# Side-chain choices in a nanobody against a Meiothermus protein

The target was a putative nucleotidyltransferase substrate binding domain-containing protein from Meiothermus.

Target sequence: MARSALVWTPPLGLLGRIHWEDGRVNLKKGGIAAIVGLARVYALEAGSLARPTLERLRAATQARLLPPGEAEDLSEAFLFLSQLRLRHQLTALLRNQTLSNRVAQAALSPREQQMLRQVFLLIRRAQHNLAARFRLQA

Starting nanobody sequence: EVQLVESGGGLVQPGGSLRLSCAASGGTSDDDLTGWFRQAPGKEREFVAAILSVFGITAYADSVKGRFTISADNSKNTAYLQMNSLKPEDTAVYYCAKIDLDTDKDWGQGTLVTVSS

Structure prediction before any mutation:
């Protein structure tokens, strides 16, 4: 059950830098999907029937399973990744290009790359916290 | 696995309106970008509109801006395309799909919209 939240780890190498594969990074695997999985596991633990990711994070906070600061950070990360993916995929659609969840490093500003790195670090910490919680409570 | 089914097509006069539905079955995810595409006879399939329903973020092709509105009802797992001020050039088969699919081979039958006098 909790393992679904840990299937896709963020693409971070040593020293917490983004691991670019062929100059690209996947925004869904290790990003969006990781946050969705975290929210689902916490919502199930809270006994919540909520399905939207942001409502799941809120339910986890209301059940005191997830600190409000971490829930806010994950919500902001989810928004950032989703908007970045939408912009990238819309650009590809308008140019009749093949759709992909992978974005080129060259297509990101230096600020966007820095934000993306911080988002991946946050997700990795959240996955670690979730793994620790389920082990300690078993 | 999510399956999407289009409906709501039909024959309508120029200037008329029509609402298309895209119903999802199976599991759903609020992180998916749902889109409408259309294909007129003898032409390539083209993008019409997209919605990221969790944030209410939408995008439109220039040819339909101001006339078409995409929306979603998450309680019904359904996306809608409200088409107003229809023109003969809007005549096409309309398809919905998840835009971030790793494969685009699973286009359905679509729903035919005909705009004619």
């Amino acid at each position: 059950m909790a393992r679904s939240a840990l299937v896709w780890t963020p693409p971070l190498g040593l020293l917490g830098r983004i691991h670019w594969e062929d100059g690209r990074v996947n925004l869904k695997k290790g990003g969006i999907a990781a946050i969705v999985g975290l929210a689902r596991v916490y919502a199930l633990e809270a006994g919540s029937l909520a399905r939207p990711t942001l409502e799941r994070l809120r339910a986890a906070t209301q059940a005191r399973l997830l600190p409000p600061g971490e829930a806010e950070d994950l919500s902001e990360a989810f928004l950032f990744l989703s908007q970045l993916r939408l912009r990238h995929q819309l650009t590809a659609l308008l140019r009749n290009q093949t759709l992909s969840n992978r974005v080129a490093q060259a297509a990101l500003s230096p600020r966007e790359q820095q934000m993306l790195r911080q988002v991946f670090l946050l997700i990795r910490r959240a996955q670690h916290n979730l793994a620790a919680r389920f082990r300690l409570q078993a | 696995e999510v399956q999407l089914v289009e409906s709501g097509g039909g024959l309508v006069q120029p200037g008329g309106s029509l609402r298309l539905s895209c119903a999802a079955s199976g599991g759903t995810s609020d992180d998916d970008l749902t889109g409408w595409f259309r294909q007129a006879p003898g032409k390539e399939r083209e993008f019409v509109a997209a919605i990221l329903s969790v944030f209410g973020i939408t995008a439109y092709a220039d040819s339909v801006k101001g006339r078409f509105t995409i929306s979603a009802d998450n309680s019904k797992n359904t996306a809608y395309l409200q088409m107003n001020s229809l023109k003969p050039e809007d005549t096409a088969v309309y398809y919905c799909a998840k835009i971030d699919l790793d494969t685009d081979k699973d286009w359905g039958q679509g729903t035919l919209v005909t705009v004619s006098s």

The site was largely helical. Target F78, L79, L86, L90 and L93 offered a hydrophobic surface, interspersed with polar S82, Q83, R85 and Q89. Target K28, P52, T53 and L99 also contributed.

All structures and binding outcomes here came from computation, not measurement. Numbering is sequential along each chain and follows no antibody scheme. Every mutation was in the binder, and each mutant was compared with the baseline, the best design up to that point.

## 1. D31T/F55L

This mutant was predicted to bind about as well as the starting design, which remained the baseline. In CDR1, threonine kept aspartate's contacts except target V36. In CDR2, leucine exchanged target L54 and F78 for Q83.

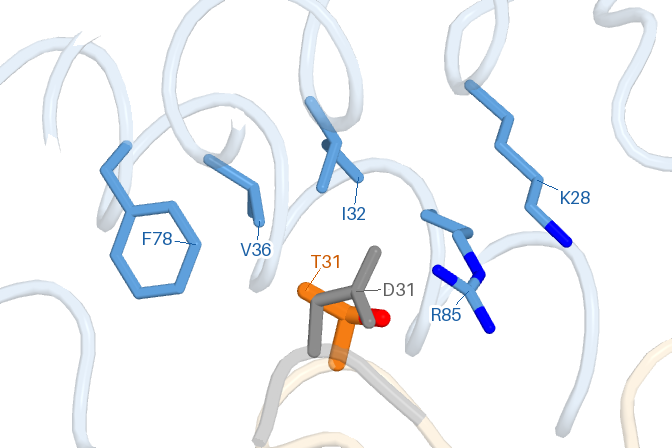
D31T beside target I32, V36, F78 and R85, with the old side chain gray, the new one orange and target residues blue. The close-ups each come from a single predicted structure, whose polar contacts are dashed; some don't hold up in repeat predictions, and the text doesn't count them.

## 2. D31E/L52S/F55V

The predicted effect on binding was neutral, and the baseline stood. All three positions lost steady contact with the target, including F78 and S82. The contacts did not explain why this cost so little.

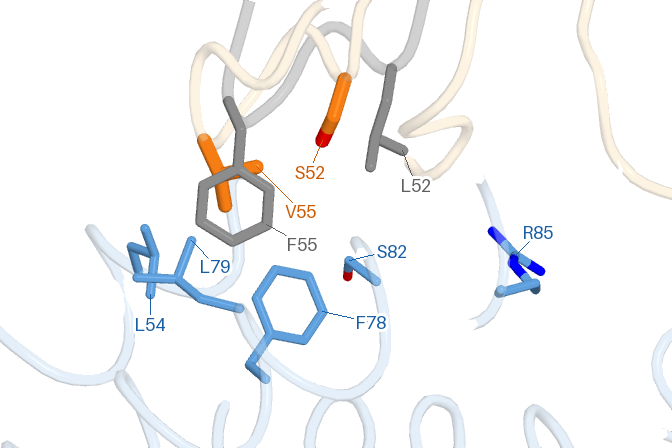
F55V and L52S with target F78, L79 and S82.

## 3. F55L/I57V/T103N

These mutations were expected to raise affinity and were carried forward. In CDR3, where threonine had made no steady contact, asparagine hydrogen-bonded to target Q89 and touched L99. Binder L55 again shifted toward target Q83, while the shorter V57 retained only target L86. The new amide plausibly helped, but its effect was not isolated.

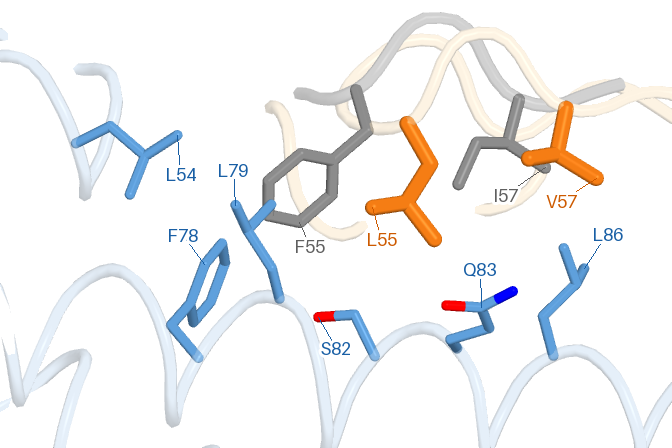
F55L and I57V with target L79, S82, Q83 and L86.

## 4. D30E/L52F

This mutant was predicted to bind more avidly and became the baseline. Phenylalanine added target S82 to leucine's contact with L86, perhaps covering the helix better. Glutamate stayed against target P52 but lost the hydrogen bond to the T53 backbone, which binder D31 picked up. Neither mutation could be credited alone.

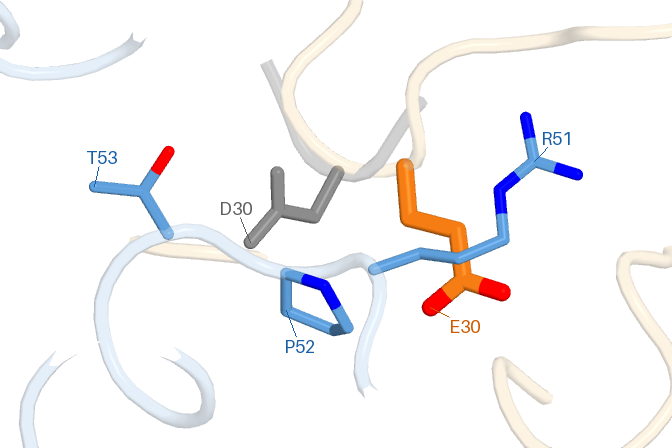
D30E with target R51, P52 and T53.

## 5. D31T/K105I

The prediction was favorable, and both mutations were kept. Lysine in CDR3 had only grazed target L99, whereas isoleucine settled against it, a natural hydrophobic pairing. Binder T31 stayed on target F78 and made a backbone hydrogen bond to R85, while bonding to target T53 passed to binder E30.

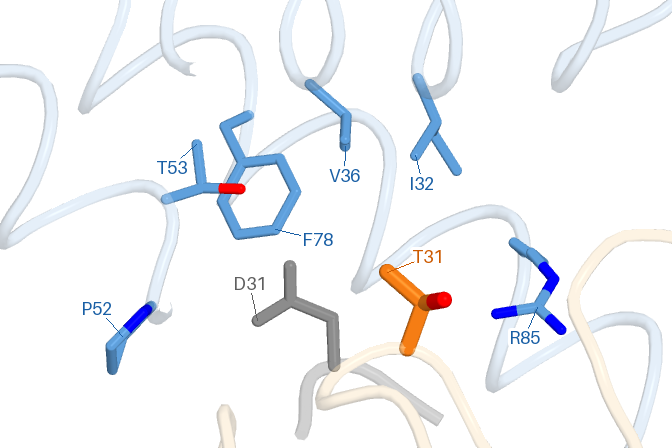
D31T with target T53, F78 and R85.

## 6. L55R

L55R was expected to lower affinity and was dropped. Arginine formed a salt bridge with target E76 and kept L79, but left S82, Q83 and L86. The charge pair apparently did not compensate for placing a long, charged side chain on a partly hydrophobic surface.

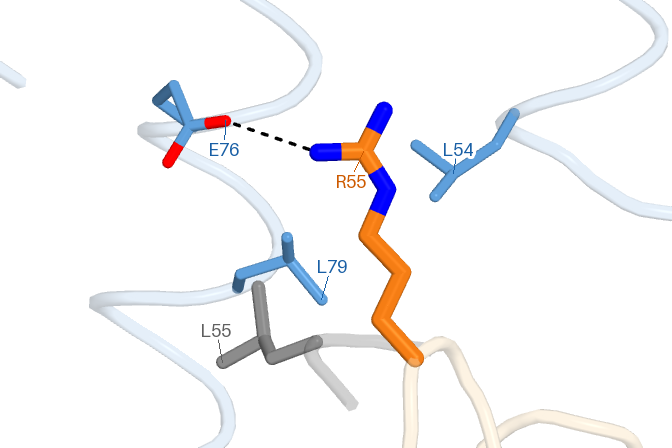
L55R with target L54, E76 and L79, the old binder overlaid on the new pose.

## 7. I99F/I105W

This mutant was predicted to bind less avidly than the baseline and was set aside. Phenylalanine left target L93 and reached Q89, S100 and N101, while tryptophan added target L93. Both kept target L99. Nearby, binder D100 and N103 lost hydrogen bonds to target R85 and Q89, respectively, suggesting that the bulky rings disturbed CDR3.

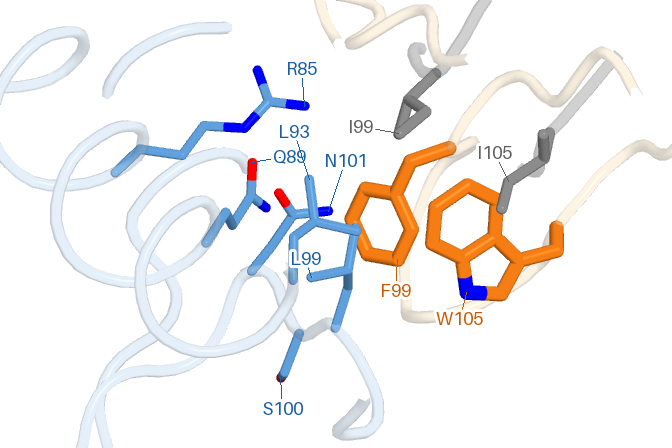
I99F and I105W with target Q89, L93, L99 and N101.

## 8. L55Y

The computed effect was unfavorable, so leucine stayed. Tyrosine reached target L54 and kept L79 but, like arginine, gave up S82, Q83 and L86. A large side chain with a polar tip again seemed a poorer fit for this stretch of helix.

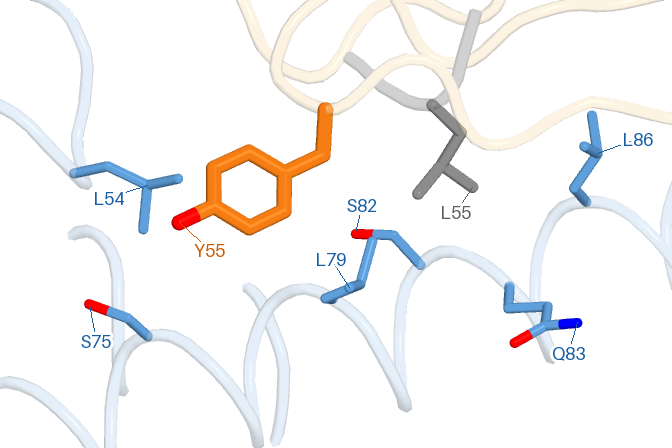
L55Y with target L54, L79, S82, Q83 and L86.

## 9. A59V

This CDR2 mutation was expected to weaken binding and was not kept. Both alanine and valine touched target L90, so the contacts offered no explanation. There may have been too little room for a branched side chain.

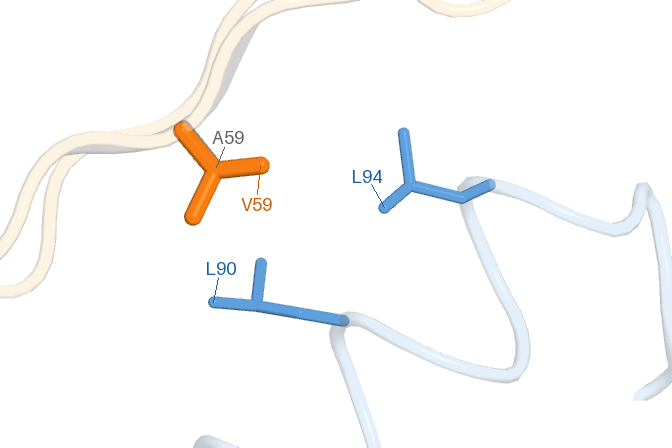
A59V with target L90 and L94.

## 10. V54L

The V54L mutant was predicted to bind far more avidly and became the baseline. Valine had touched only target F78, whereas leucine spanned F78 and L79. Its extra reach probably filled out this hydrophobic patch. Other contacts shifted too: binder L101 gained a backbone hydrogen bond to target R85 as binder T31 lost its own.

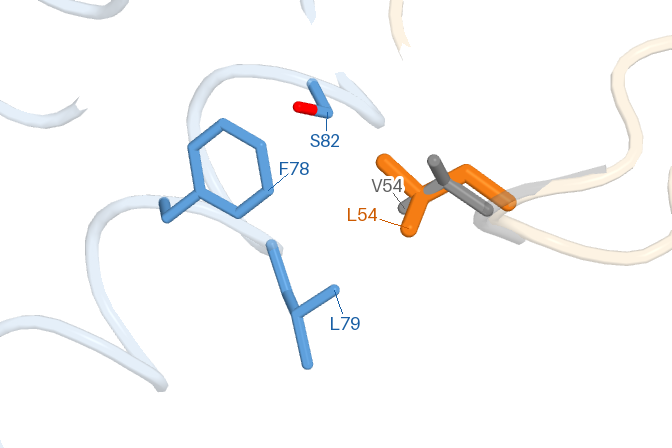
V54L with target F78, L79 and S82.

## 11. F52Y/V57I

The prediction was unfavorable, and the baseline held. Both positions still touched target L86, and tyrosine added S82. However, binder L54 lost target L79, and binder E30 lost target F78. The added bulk may have displaced useful packing elsewhere.

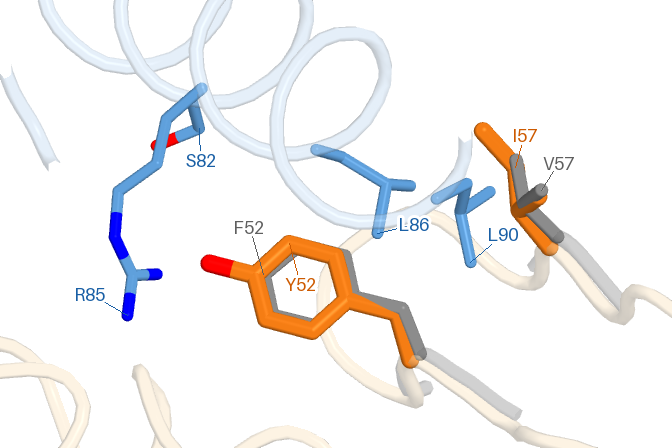
F52Y and V57I with target S82 and L86.

## 12. E30G

E30G was expected to lower affinity sharply and was discarded. Glutamate had lain against target P52, T53 and F78, hydrogen-bonding to both the backbone and side chain of T53. Glycine kept none of this. Losing that anchor probably drove the result, although glycine may also have loosened CDR1.

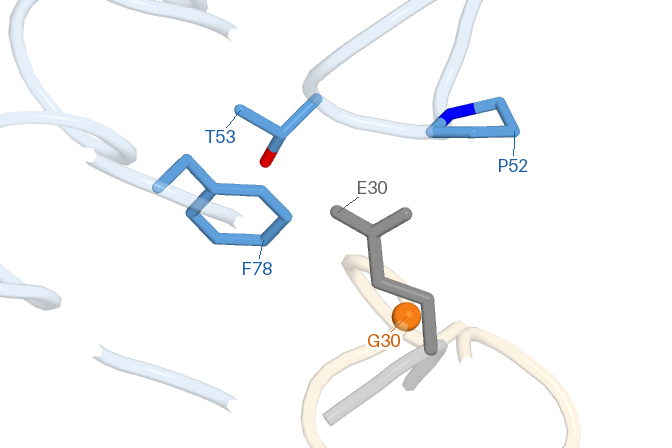
E30G with target P52, T53 and F78.

## 13. T31V/L33F

This CDR1 mutant was predicted to bind far less avidly and was not retained. Valine kept target F78, and phenylalanine added target R85 and L90 to leucine's L86 and Q89. Yet binder L101 and N103 lost their hydrogen bonds to target R85, and binder N103 also lost target N101. The ring may have crowded the polar contacts of CDR3.

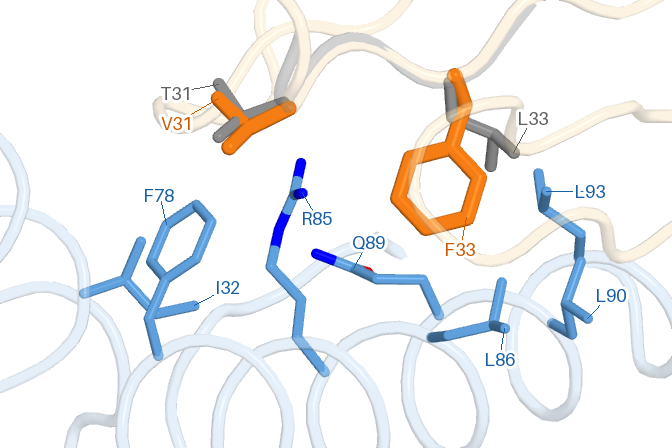
L33F and T31V with target F78, R85, L86, Q89 and L90.

## 14. L33H/L55V

The computed effect was strongly unfavorable, and both leucines stayed. Histidine hydrogen-bonded to target R85 and Q89, while valine kept target Q83 but lost S82. CDR3 again lost hydrogen bonds to target R85 and N101, along with its contact with L93. The new bonds perhaps came at the expense of existing ones.

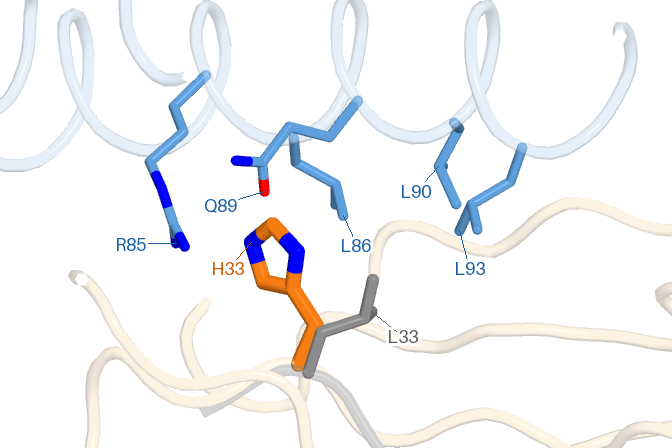
L33H with target R85, L86 and Q89.

## 15. E30P/T31K/L33Y

These mutations were expected to reduce affinity greatly and were dropped. Proline kept only target P52, losing the hydrogen bonds to T53. Lysine added target V36, and tyrosine reached target L93 and bonded to Q89. CDR3 suffered the same losses as in the preceding mutant, so the damage could have had several sources.

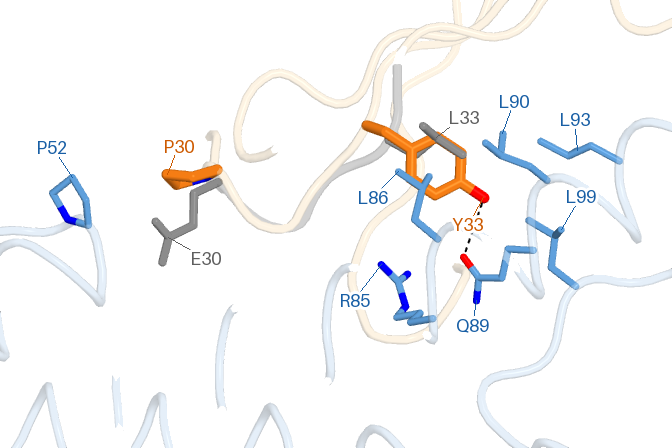
L33Y and E30P with target P52, L86, Q89 and L93.

## 16. E30D

The E30D mutant was predicted to bind about as well as the baseline, which kept glutamate. Aspartate gave up the packing against target P52, T53 and F78 but preserved the hydrogen bonds to T53. Set beside glycine, this suggested that those bonds mattered more than side-chain length.

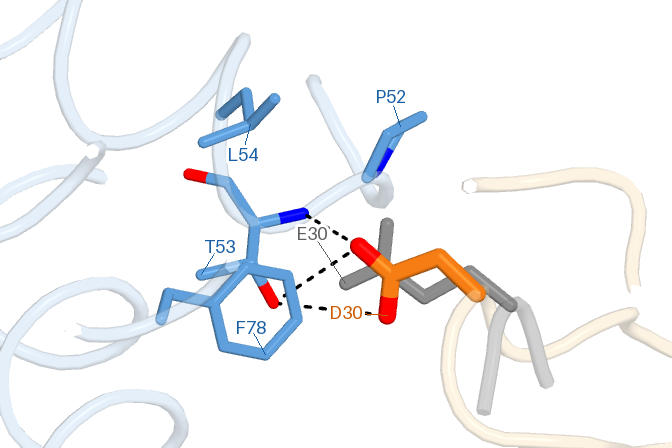
E30D with target P52, T53 and F78.

## 17. L55F/L101D/D102Q

The prediction was strongly unfavorable, and the baseline was unchanged. The salt bridge to target K28 moved from binder position 102 to 101, where aspartate lost leucine's contacts with target I32 and A33 and its backbone hydrogen bonds. Phenylalanine added target L79 and L86. Putting a charge in place of a well-packed leucine was a plausible cause, though it was not tested alone.

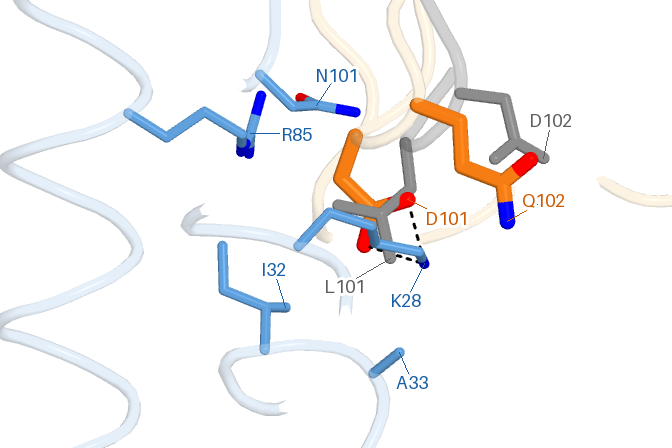
L101D and D102Q with target K28, I32, A33 and R85.

## What the target wants from a binder

The best design was mutant 10, which carried D30E/D31T/L52F/V54L/F55L/I57V/T103N/K105I and was predicted to bind far better than the start.

Final sequence: EVQLVESGGGLVQPGGSLRLSCAASGGTSETDLTGWFRQAPGKEREFVAAIFSLLGVTAYADSVKGRFTISADNSKNTAYLQMNSLKPEDTAVYYCAKIDLDNDIDWGQGTLVTVSS

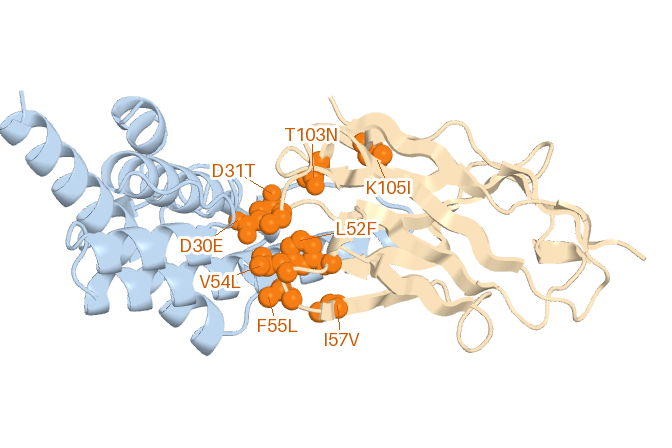
The final complex, with the target pale blue, the binder pale orange and side chains that differ from the start as orange spheres.

The predictions favored hydrophobic side chains of suitable size along the target's helical surface. The clearest case was binder L54 against target F78 and L79. Binder F52 and V57 covered target L86, and a small alanine at binder position 59 suited target L90. Framework F37 and F47, with CDR3 I99, met target L93.

Around that surface, they favored an acidic residue at binder position 30 to bond with target T53. They also favored an intact CDR3 arrangement: L101 against target I32 and A33, D102 paired with target K28, and N103 bonded to target R85, Q89 and N101.

They disfavored glycine at binder position 30, arginine or tyrosine at 55, and valine at 59. Rings replacing binder L33, aromatics at 99 and 105, and aspartate at 101 also fared poorly, though only tried alongside other mutations. Added contacts tended not to pay when they displaced the hydrogen bonds of CDR3.